Nanobody design against RNA polymerase sigma-54 factor RpoN from Bacillales

Target sequence: MDDFHCVEAALAGDDGALKTLHDRYVDHIFQYAYMSANNYHDAEEITQDVFLKMARALHTFRGDSSFKTWLFKISRHCVIDYYKKK

Starting nanobody, numbered sequentially along its chain: QVQLVESGGGSVQAGGSLRLSCAASGVTGSILEMGWFRQAPGKQREFVAAIQVDDGSPYYADSVKGRFTITRDNAKNTMYLQMDSLKPEDTAVYYCNALIDEPDNPWAPYWGQGTQVTVSS

Computed backbone of the complex, before any changes:
């Protein structure tokens, strides 16, 4: 199931589809967060925050870009917020 | 093979200016973000500035806002950091960084070798 169809299923209440999106991207998001924070615990916090924001904002994904691109923008905002607090 | 090459480092007196360059070569994916980190001896590497490739949006650490300017030349895959009003606390090795979206490795981080910046009082 591609990302777009996973989003549609997740919005329809399929928690398995939401978990699929998480599992597909979690390692890549952690890699980005770790590059930025250079600290395992902070990178885990950033990664968790990304997926919390993803779940809350999922209804705003329109398919104008790939889901990967949309999720990267959320990840970027979380990393920038981390830099502001340091 | 992706390579990032920094240049433009050197020694200046406090209040002086330097311009760093970072050239990316061997890129087969899409560059998402380019940026600068720095590391002073005995300290952790810290964020300096980044620029988003899609819309050109810059972002700066609070310690360098108003003094440093990041820009990018899309035609050359080259990023610049103009450093003005330099202070001794800006002394560090500056590392260029790129985040590249590759088919088999999305959001892959790449690093340059670093360039020394030394600011004397």
């Amino acid at each position: 199931m591609d990302d777009f169809h996973c989003v549609e299923a997740a919005l329809a209440g399929d928690d398995g589809a939401l978990k699929t999106l998480h599992d597909r991207y979690v390692d890549h998001i952690f890699q980005y967060a770790y590059m930025s924070a250079n600290n395992y615990h902070d990178a885990e916090e950033i990664t968790q925050d990304v997926f919390l924001k993803m779940a809350r904002a999922l209804h705003t994904f329109r398919g104008d870009s790939s889901f990967k691109t949309w999720l990267f923008k959320i990840s970027r905002h979380c990393v920038i917020d981390y830099y502001k607090k340091k | 093979q992706v390579q990032l090459v920094e240049s433009g480092g050197g020694s200046v007196q406090a209040g002086g200016s330097l311009r760093l360059s970072c050239a990316a070569s061997g890129v087969t994916g899409s560059i998402l973000e380019m940026g600068w980190f720095r590391q002073a001896p005995g300290k952790q590497r810290e964020f300096v500035a980044a620029i988003q490739v899609d819309d050109g949006s810059p972002y700066y650490a609070d310690s360098v806002k108003g003094r440093f300017t990041i820009t990018r030349d899309n035609a050359k895959n080259t990023m610049y950091l103009q450093m003005d009003s330099l202070k001794p606390e800006d002394t560090a090795v500056y590392y260029c960084n790129a985040l590249i979206d590759e088919p088999d490795n999305p959001w892959a981080p790449y690093w340059g070798q670093g360039t020394q910046v030394t600011v004397s009082s």

All structures and binding effects described here come from computation, not measurement.

1. If we introduce L99I and P109F into the binder's CDR3, we see looser predicted binding. I99 keeps leucine's contacts with target Y32 and F72. F109 still meets target M35 but trades Q31 for Y32, while binder W107 loses target K68. The bulky ring may disturb the loop, though either replacement could be responsible. The starting sequence remains the working design.

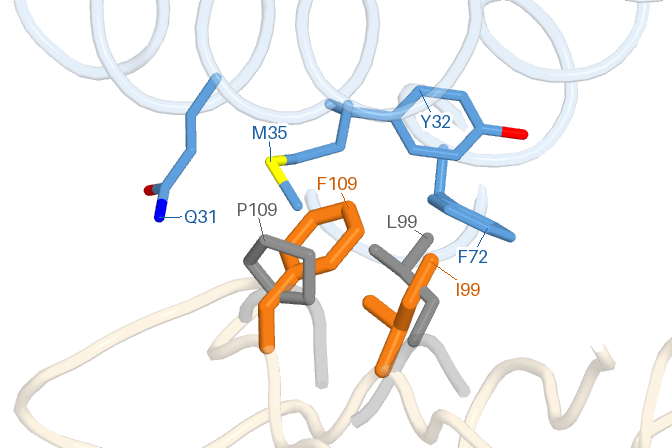
L99I and P109F near target Q31, Y32, M35 and F72, with old side chains gray, new ones orange and target residues blue. The close-ups each come from a single predicted structure, whose polar contacts are dashed; the text follows the consensus of the predictions, so the two can differ.

2. The binder is changed by W107V and P109I, both in CDR3. What follows for predicted binding is severe impairment, with no reliable placement on the target. W107 had lain against target H28, I29, K68, L71 and F72, and P109 against Q31 and M35. Valine probably cannot cover the same surface as tryptophan, but this design does not separate the two effects.

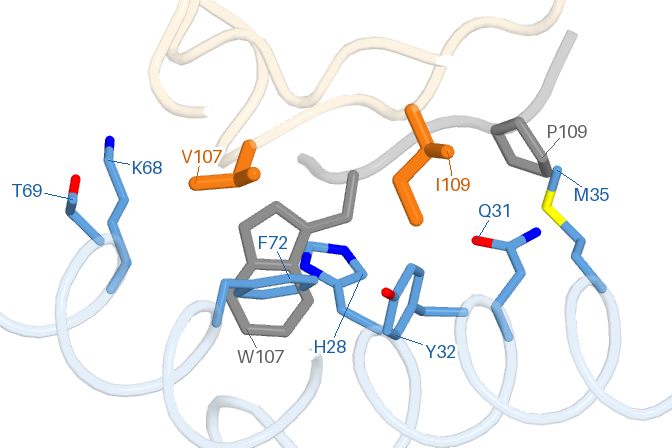
W107V and P109I with target H28, Q31, Y32, M35, K68, T69 and F72.

3. What is modeled here is P109I alone, and it appears to impair binding greatly. Again the complex cannot be modeled with confidence. In this background, replacing the proline beside target Q31 and M35 is enough to do that, so the previous result says little about W107V.

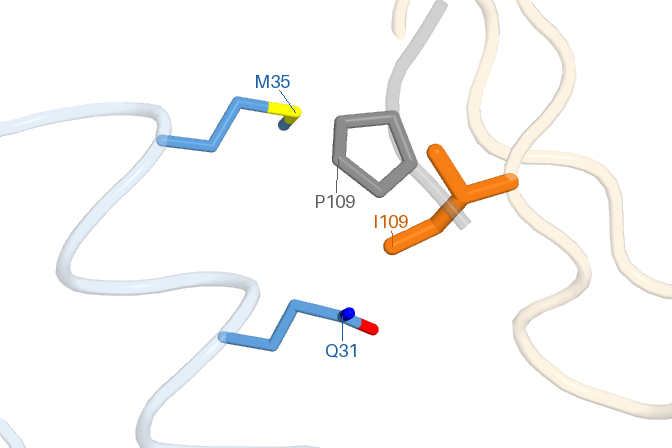
P109I with target Q31 and M35.

4. With E33I in CDR1 and N97P in CDR3, the binder is predicted to outbind the working design. E33 had hydrogen-bonded to target Y32; I33 instead rests against Y32, M35 and S36, while P97 keeps asparagine's contact with M35. The binder shifts position. Its framework residue F37 gains target Y34, and F47 leaves Y83 for M35 and S36; binder Y59 and L99 lose target I80 and F72, respectively. Nonpolar side chains plausibly suit the tyrosine and methionine surface better than polar ones. Both replacements enter the working design.

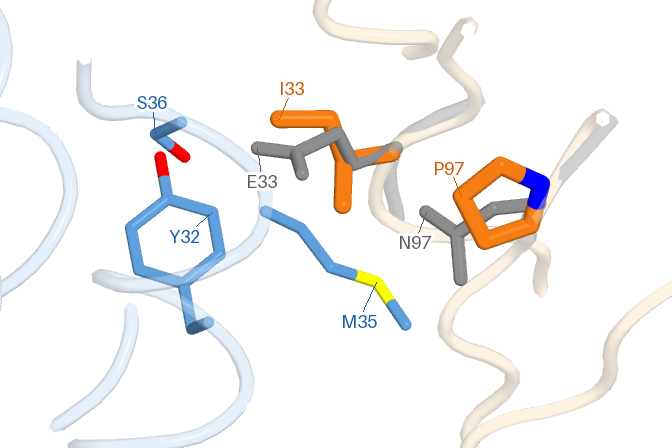
E33I and N97P with target Y32, M35 and S36, the old binder laid onto the new pose.

5. If we now introduce P109I, we see tighter predicted binding. In the shifted arrangement, proline only grazes target Q31 and M35, whereas isoleucine settles against both. This apparently outweighs losing binder L99's contact with M35 and binder P106's backbone hydrogen bond to target H28. The replacement that hurt in design 3 is carried forward here: its value depends on the surrounding sequence.

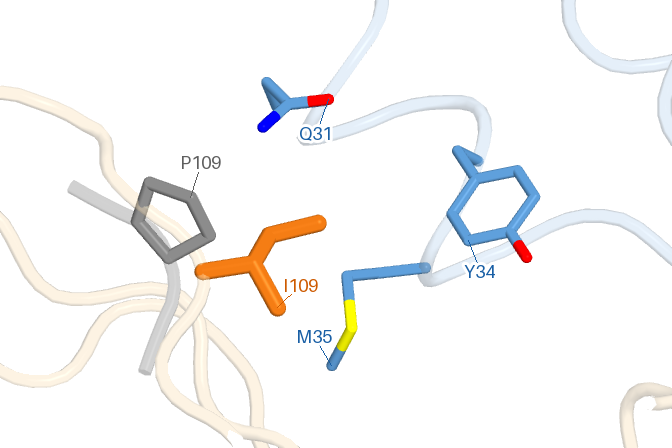
P109I with target Q31, Y34 and M35.

6. The binder is changed by A50D and Y59S in CDR2, and predicted binding is impaired. A50 had scarcely reached target M35; D50 forms a salt bridge with R76. S59 touches target I80 in place of tyrosine's partners, V79 and Y83. The binder moves, taking its I33 from target Y32, M35 and S36 to F72 and R76. The new charge pair seems not to repay the lost packing, and the working design stands.

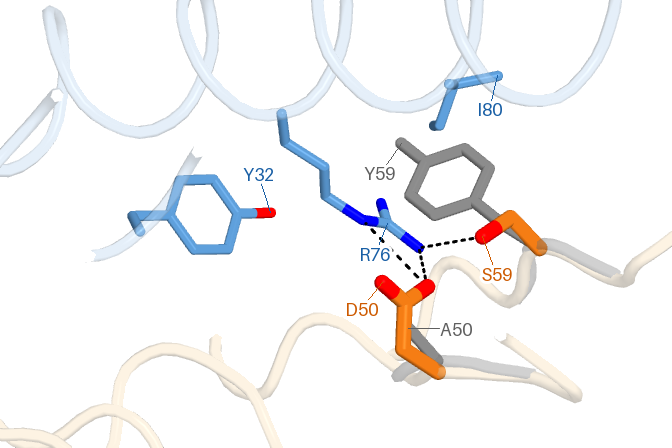
Y59S and A50D with target Y32, R76 and I80, the old binder laid onto the new pose.

7. This design models L32Y and I33E in CDR1, which appear to impair binding greatly. Binder L32 had contacted target F72, but the tyrosine only brushes T69. E33 restores its hydrogen bond to target Y32 while giving up M35 and S36. The binder shifts, regaining some starting contacts but losing framework contacts with target Y34, S36 and A37. This fits a preference for a nonpolar residue at binder position 33, though L32Y may share the cost.

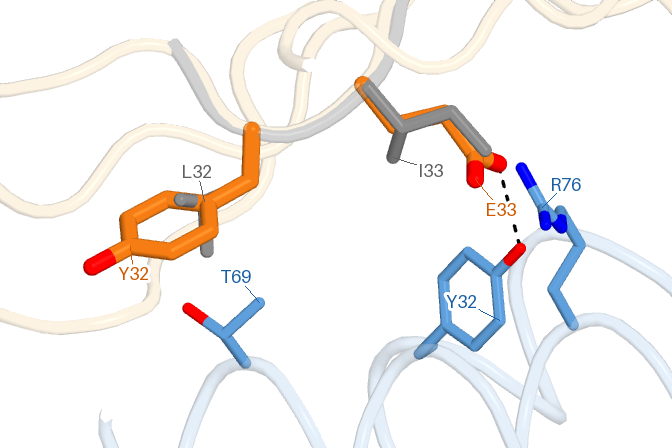
I33E and L32Y with target Y32, T69 and R76, the old binder laid onto the new pose.

8. With L99Q in CDR3, the binder is predicted to fall far short of the working design. Glutamine keeps leucine's contact with target Y32 and adds a hydrogen bond to the backbone of H28. Elsewhere, binder I33 loses target S36, and binder D62 loses its backbone hydrogen bond to target N38. Burying a polar amide beside the aromatic ring probably costs more than the new bond returns.

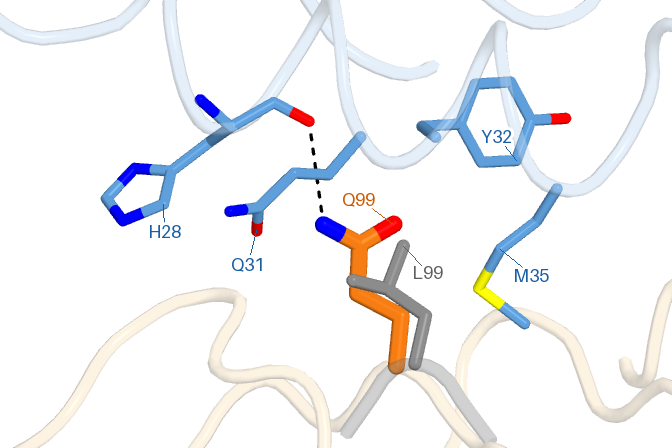
L99Q with target H28, Q31, Y32 and M35.

9. If we introduce Y59P into CDR2, we see much looser predicted binding and no dependable model of the complex. The tyrosine had lain against target V79 and Y83. Proline removes that aromatic surface and, lacking a backbone NH, may also distort the binder's strand.

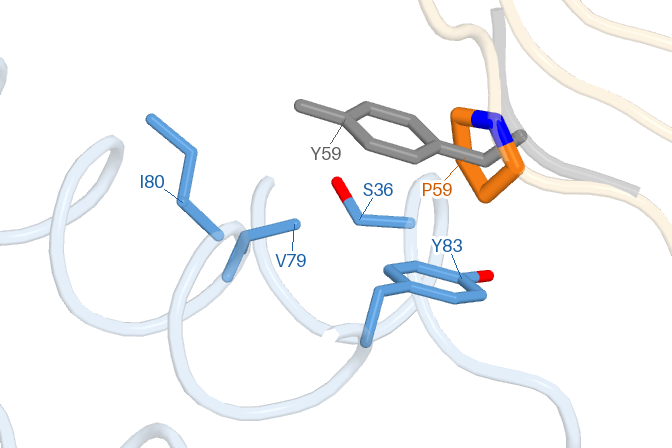
Y59P with target S36, V79, I80 and Y83, the variant laid onto the earlier design's pose.

10. The binder is changed by D54F in CDR2 and I109V in CDR3. What follows is a large predicted impairment. F54 touches target R76 but cannot make aspartate's salt bridge, while V109 retains target Q31 and M35. Binder I33 loses target S36, and binder D62 loses its bonds to target N38 and K86. The missing charge is a likely cause, although the smaller valine may contribute.

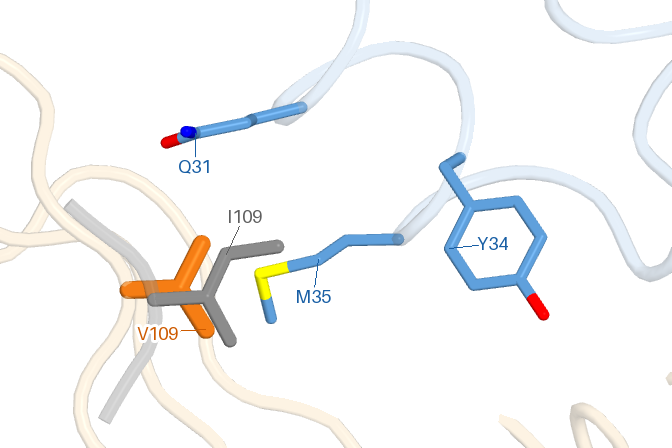
I109V with target Q31, Y34 and M35.

11. Here we model P97V and A98P in CDR3, and they appear to weaken binding sharply, leaving its geometry uncertain. P97 had rested on target M35, which A98 hardly reached. Moving proline along by one position changes where the backbone is constrained, and may misdirect the loop from its base.

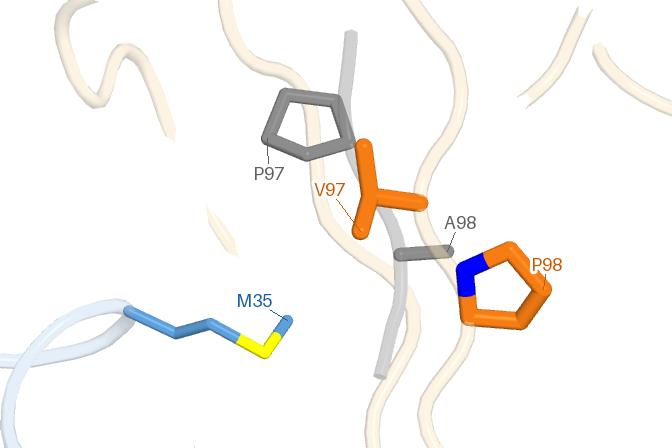
P97V and A98P with target M35.

12. With Y59I in CDR2, the binder is predicted to underperform the working design by a wide margin. Isoleucine keeps target Y83 but loses V79, and binder D62 again loses its hydrogen bond to target N38 and salt bridge with K86. Hydrophobicity alone seems insufficient; the length and flat shape of tyrosine probably help seat this edge of the interface.

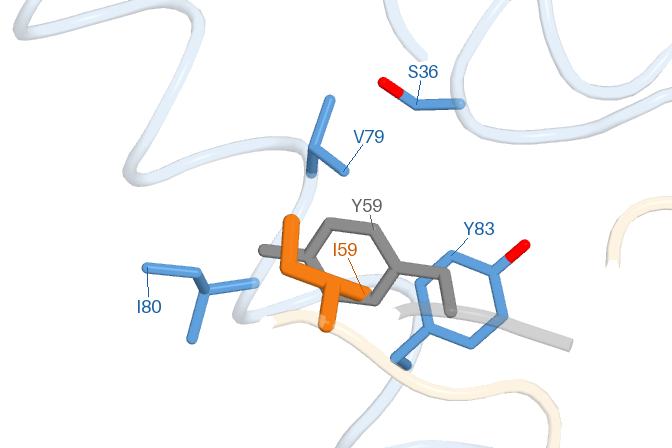
Y59I with target S36, V79, I80 and Y83.

13. If we introduce P97G and L99M into CDR3, we see far looser predicted binding. Glycine nearly loses proline's contact with target M35, which binder W111 now reaches. M99 keeps target Y32 and adds Q31. These contacts explain little of the loss; exchanging rigid proline for flexible glycine may loosen the loop.

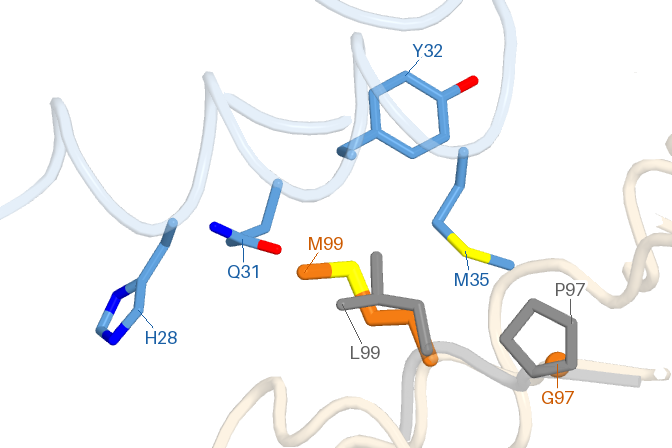
L99M and P97G with target H28, Q31, Y32 and M35.

14. The binder is changed by I33L in CDR1 and P106I in CDR3, and predicted binding is enhanced. L33 keeps target Y32 and M35 but releases S36. P106 had only skimmed target H28 and K68, whereas I106 lies against the rings of Y25 and H28. Binder L99 regains target M35, and the backbones of binder E102 and N105 hydrogen-bond to target K68. A better-seated CDR3 may explain the gain, but neither replacement is tested alone. Both join the working design.

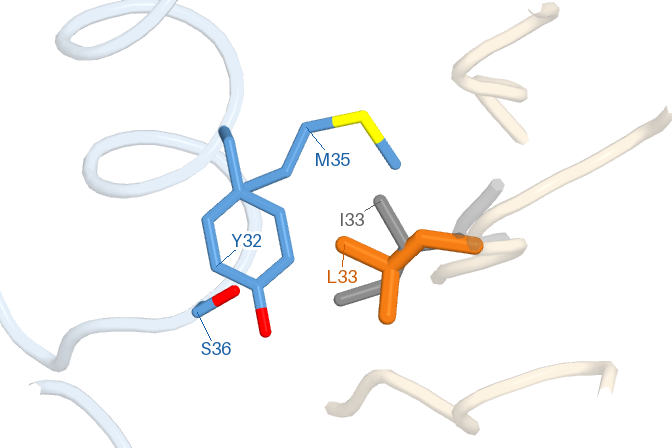
I33L with target Y32, M35 and S36.

15. What is modeled in this case is D55Q in CDR2 with A98V in CDR3, and the pair appears to impair binding severely. No trustworthy complex emerges. Neutral glutamine cannot keep D55's salt bridge with target R76. A98 had little contact with target M35, so any harm from valine may arise within the binder itself.

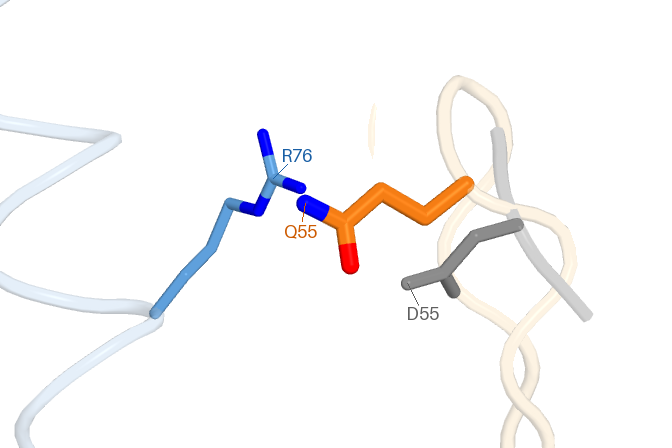
D55Q with target R76.

16. With D55G in CDR2 and N105S in CDR3, the binder is predicted to roughly match the working design, which is retained. G55 gives up the salt bridge with target R76, while S105 preserves the backbone hydrogen bond to K68, which needs no particular side chain. Binder Q52 loses packing against target Y32 and R76, and binder L99 gains target Q31. D55's charge thus seems dispensable, casting suspicion on A98V in design 15, although glutamine and glycine need not behave alike.

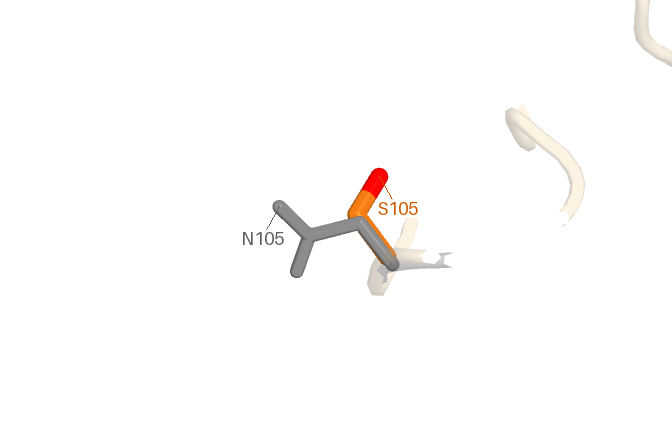
N105S, with no target residue close enough to be drawn.

17. If we introduce Y59W into CDR2 and I109T into CDR3, we see much looser predicted binding. Tryptophan keeps target V79 and Y83 and adds Y32 and S36. Threonine hydrogen-bonds to target Q31 but loses isoleucine's packing against Q31 and M35. Binder I106 loses target Y25, and the backbone bonds from binder E102 and N105 to target K68 disappear, though N105 bonds to it another way. Either the larger ring or the polar threonine may unsettle CDR3.

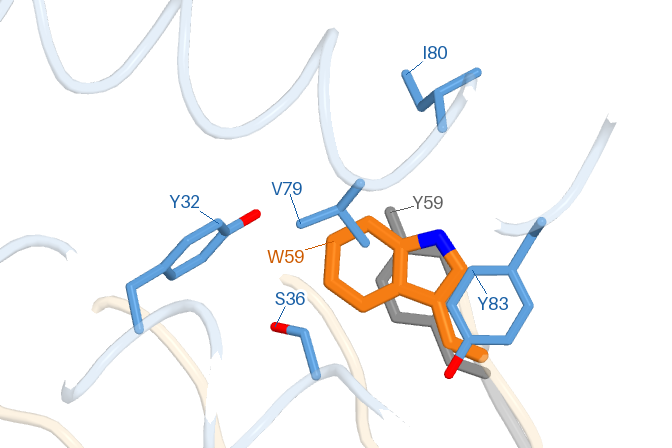
Y59W with target Y32, S36, V79, I80 and Y83.

The best overall is design 14, which carries E33L, N97P, P106I and P109I. Its interface is modeled with confidence, and it is predicted to bind far better than the starting nanobody.

Final sequence: QVQLVESGGGSVQAGGSLRLSCAASGVTGSILLMGWFRQAPGKQREFVAAIQVDDGSPYYADSVKGRFTITRDNAKNTMYLQMDSLKPEDTAVYYCPALIDEPDNIWAIYWGQGTQVTVSS

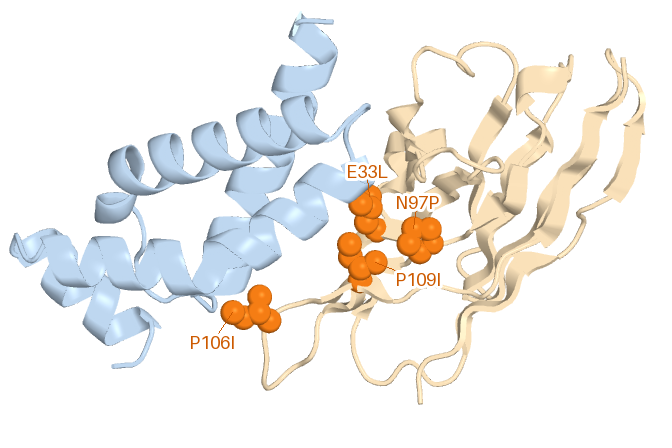
The whole final complex, with the target pale blue, the binder pale orange and side chains that differ from the start as orange spheres.

For this target, the predictions favor nonpolar cover for the helical surface around its Q31, Y32 and M35. The binder supplies this with leucine or isoleucine at 33, proline at 97, leucine at 99 and, once I33 and P97 are present, isoleucine at 109. Binder I106 extends the cover to target Y25 and H28, and W107 spans H28, I29, K68 and F72. Binder L32 meets target F72, framework F37 and F47 cover target Y34 through N38, and Y59 appears best kept as tyrosine against target V79 and Y83.

Acidic binder residues meet the surrounding positive charges: D54 pairs with target R76, D62 with K86 and D101 with K68, while D55 seems optional. The predictions disfavor glutamine at binder position 99 and proline or isoleucine at 59. Less certainly, since these changes come in pairs, they disfavor polar residues at 33 or 109, removing the charge at 54, and disturbing P97 and A98. They also caution against trading close nonpolar packing for an extra hydrogen bond or salt bridge.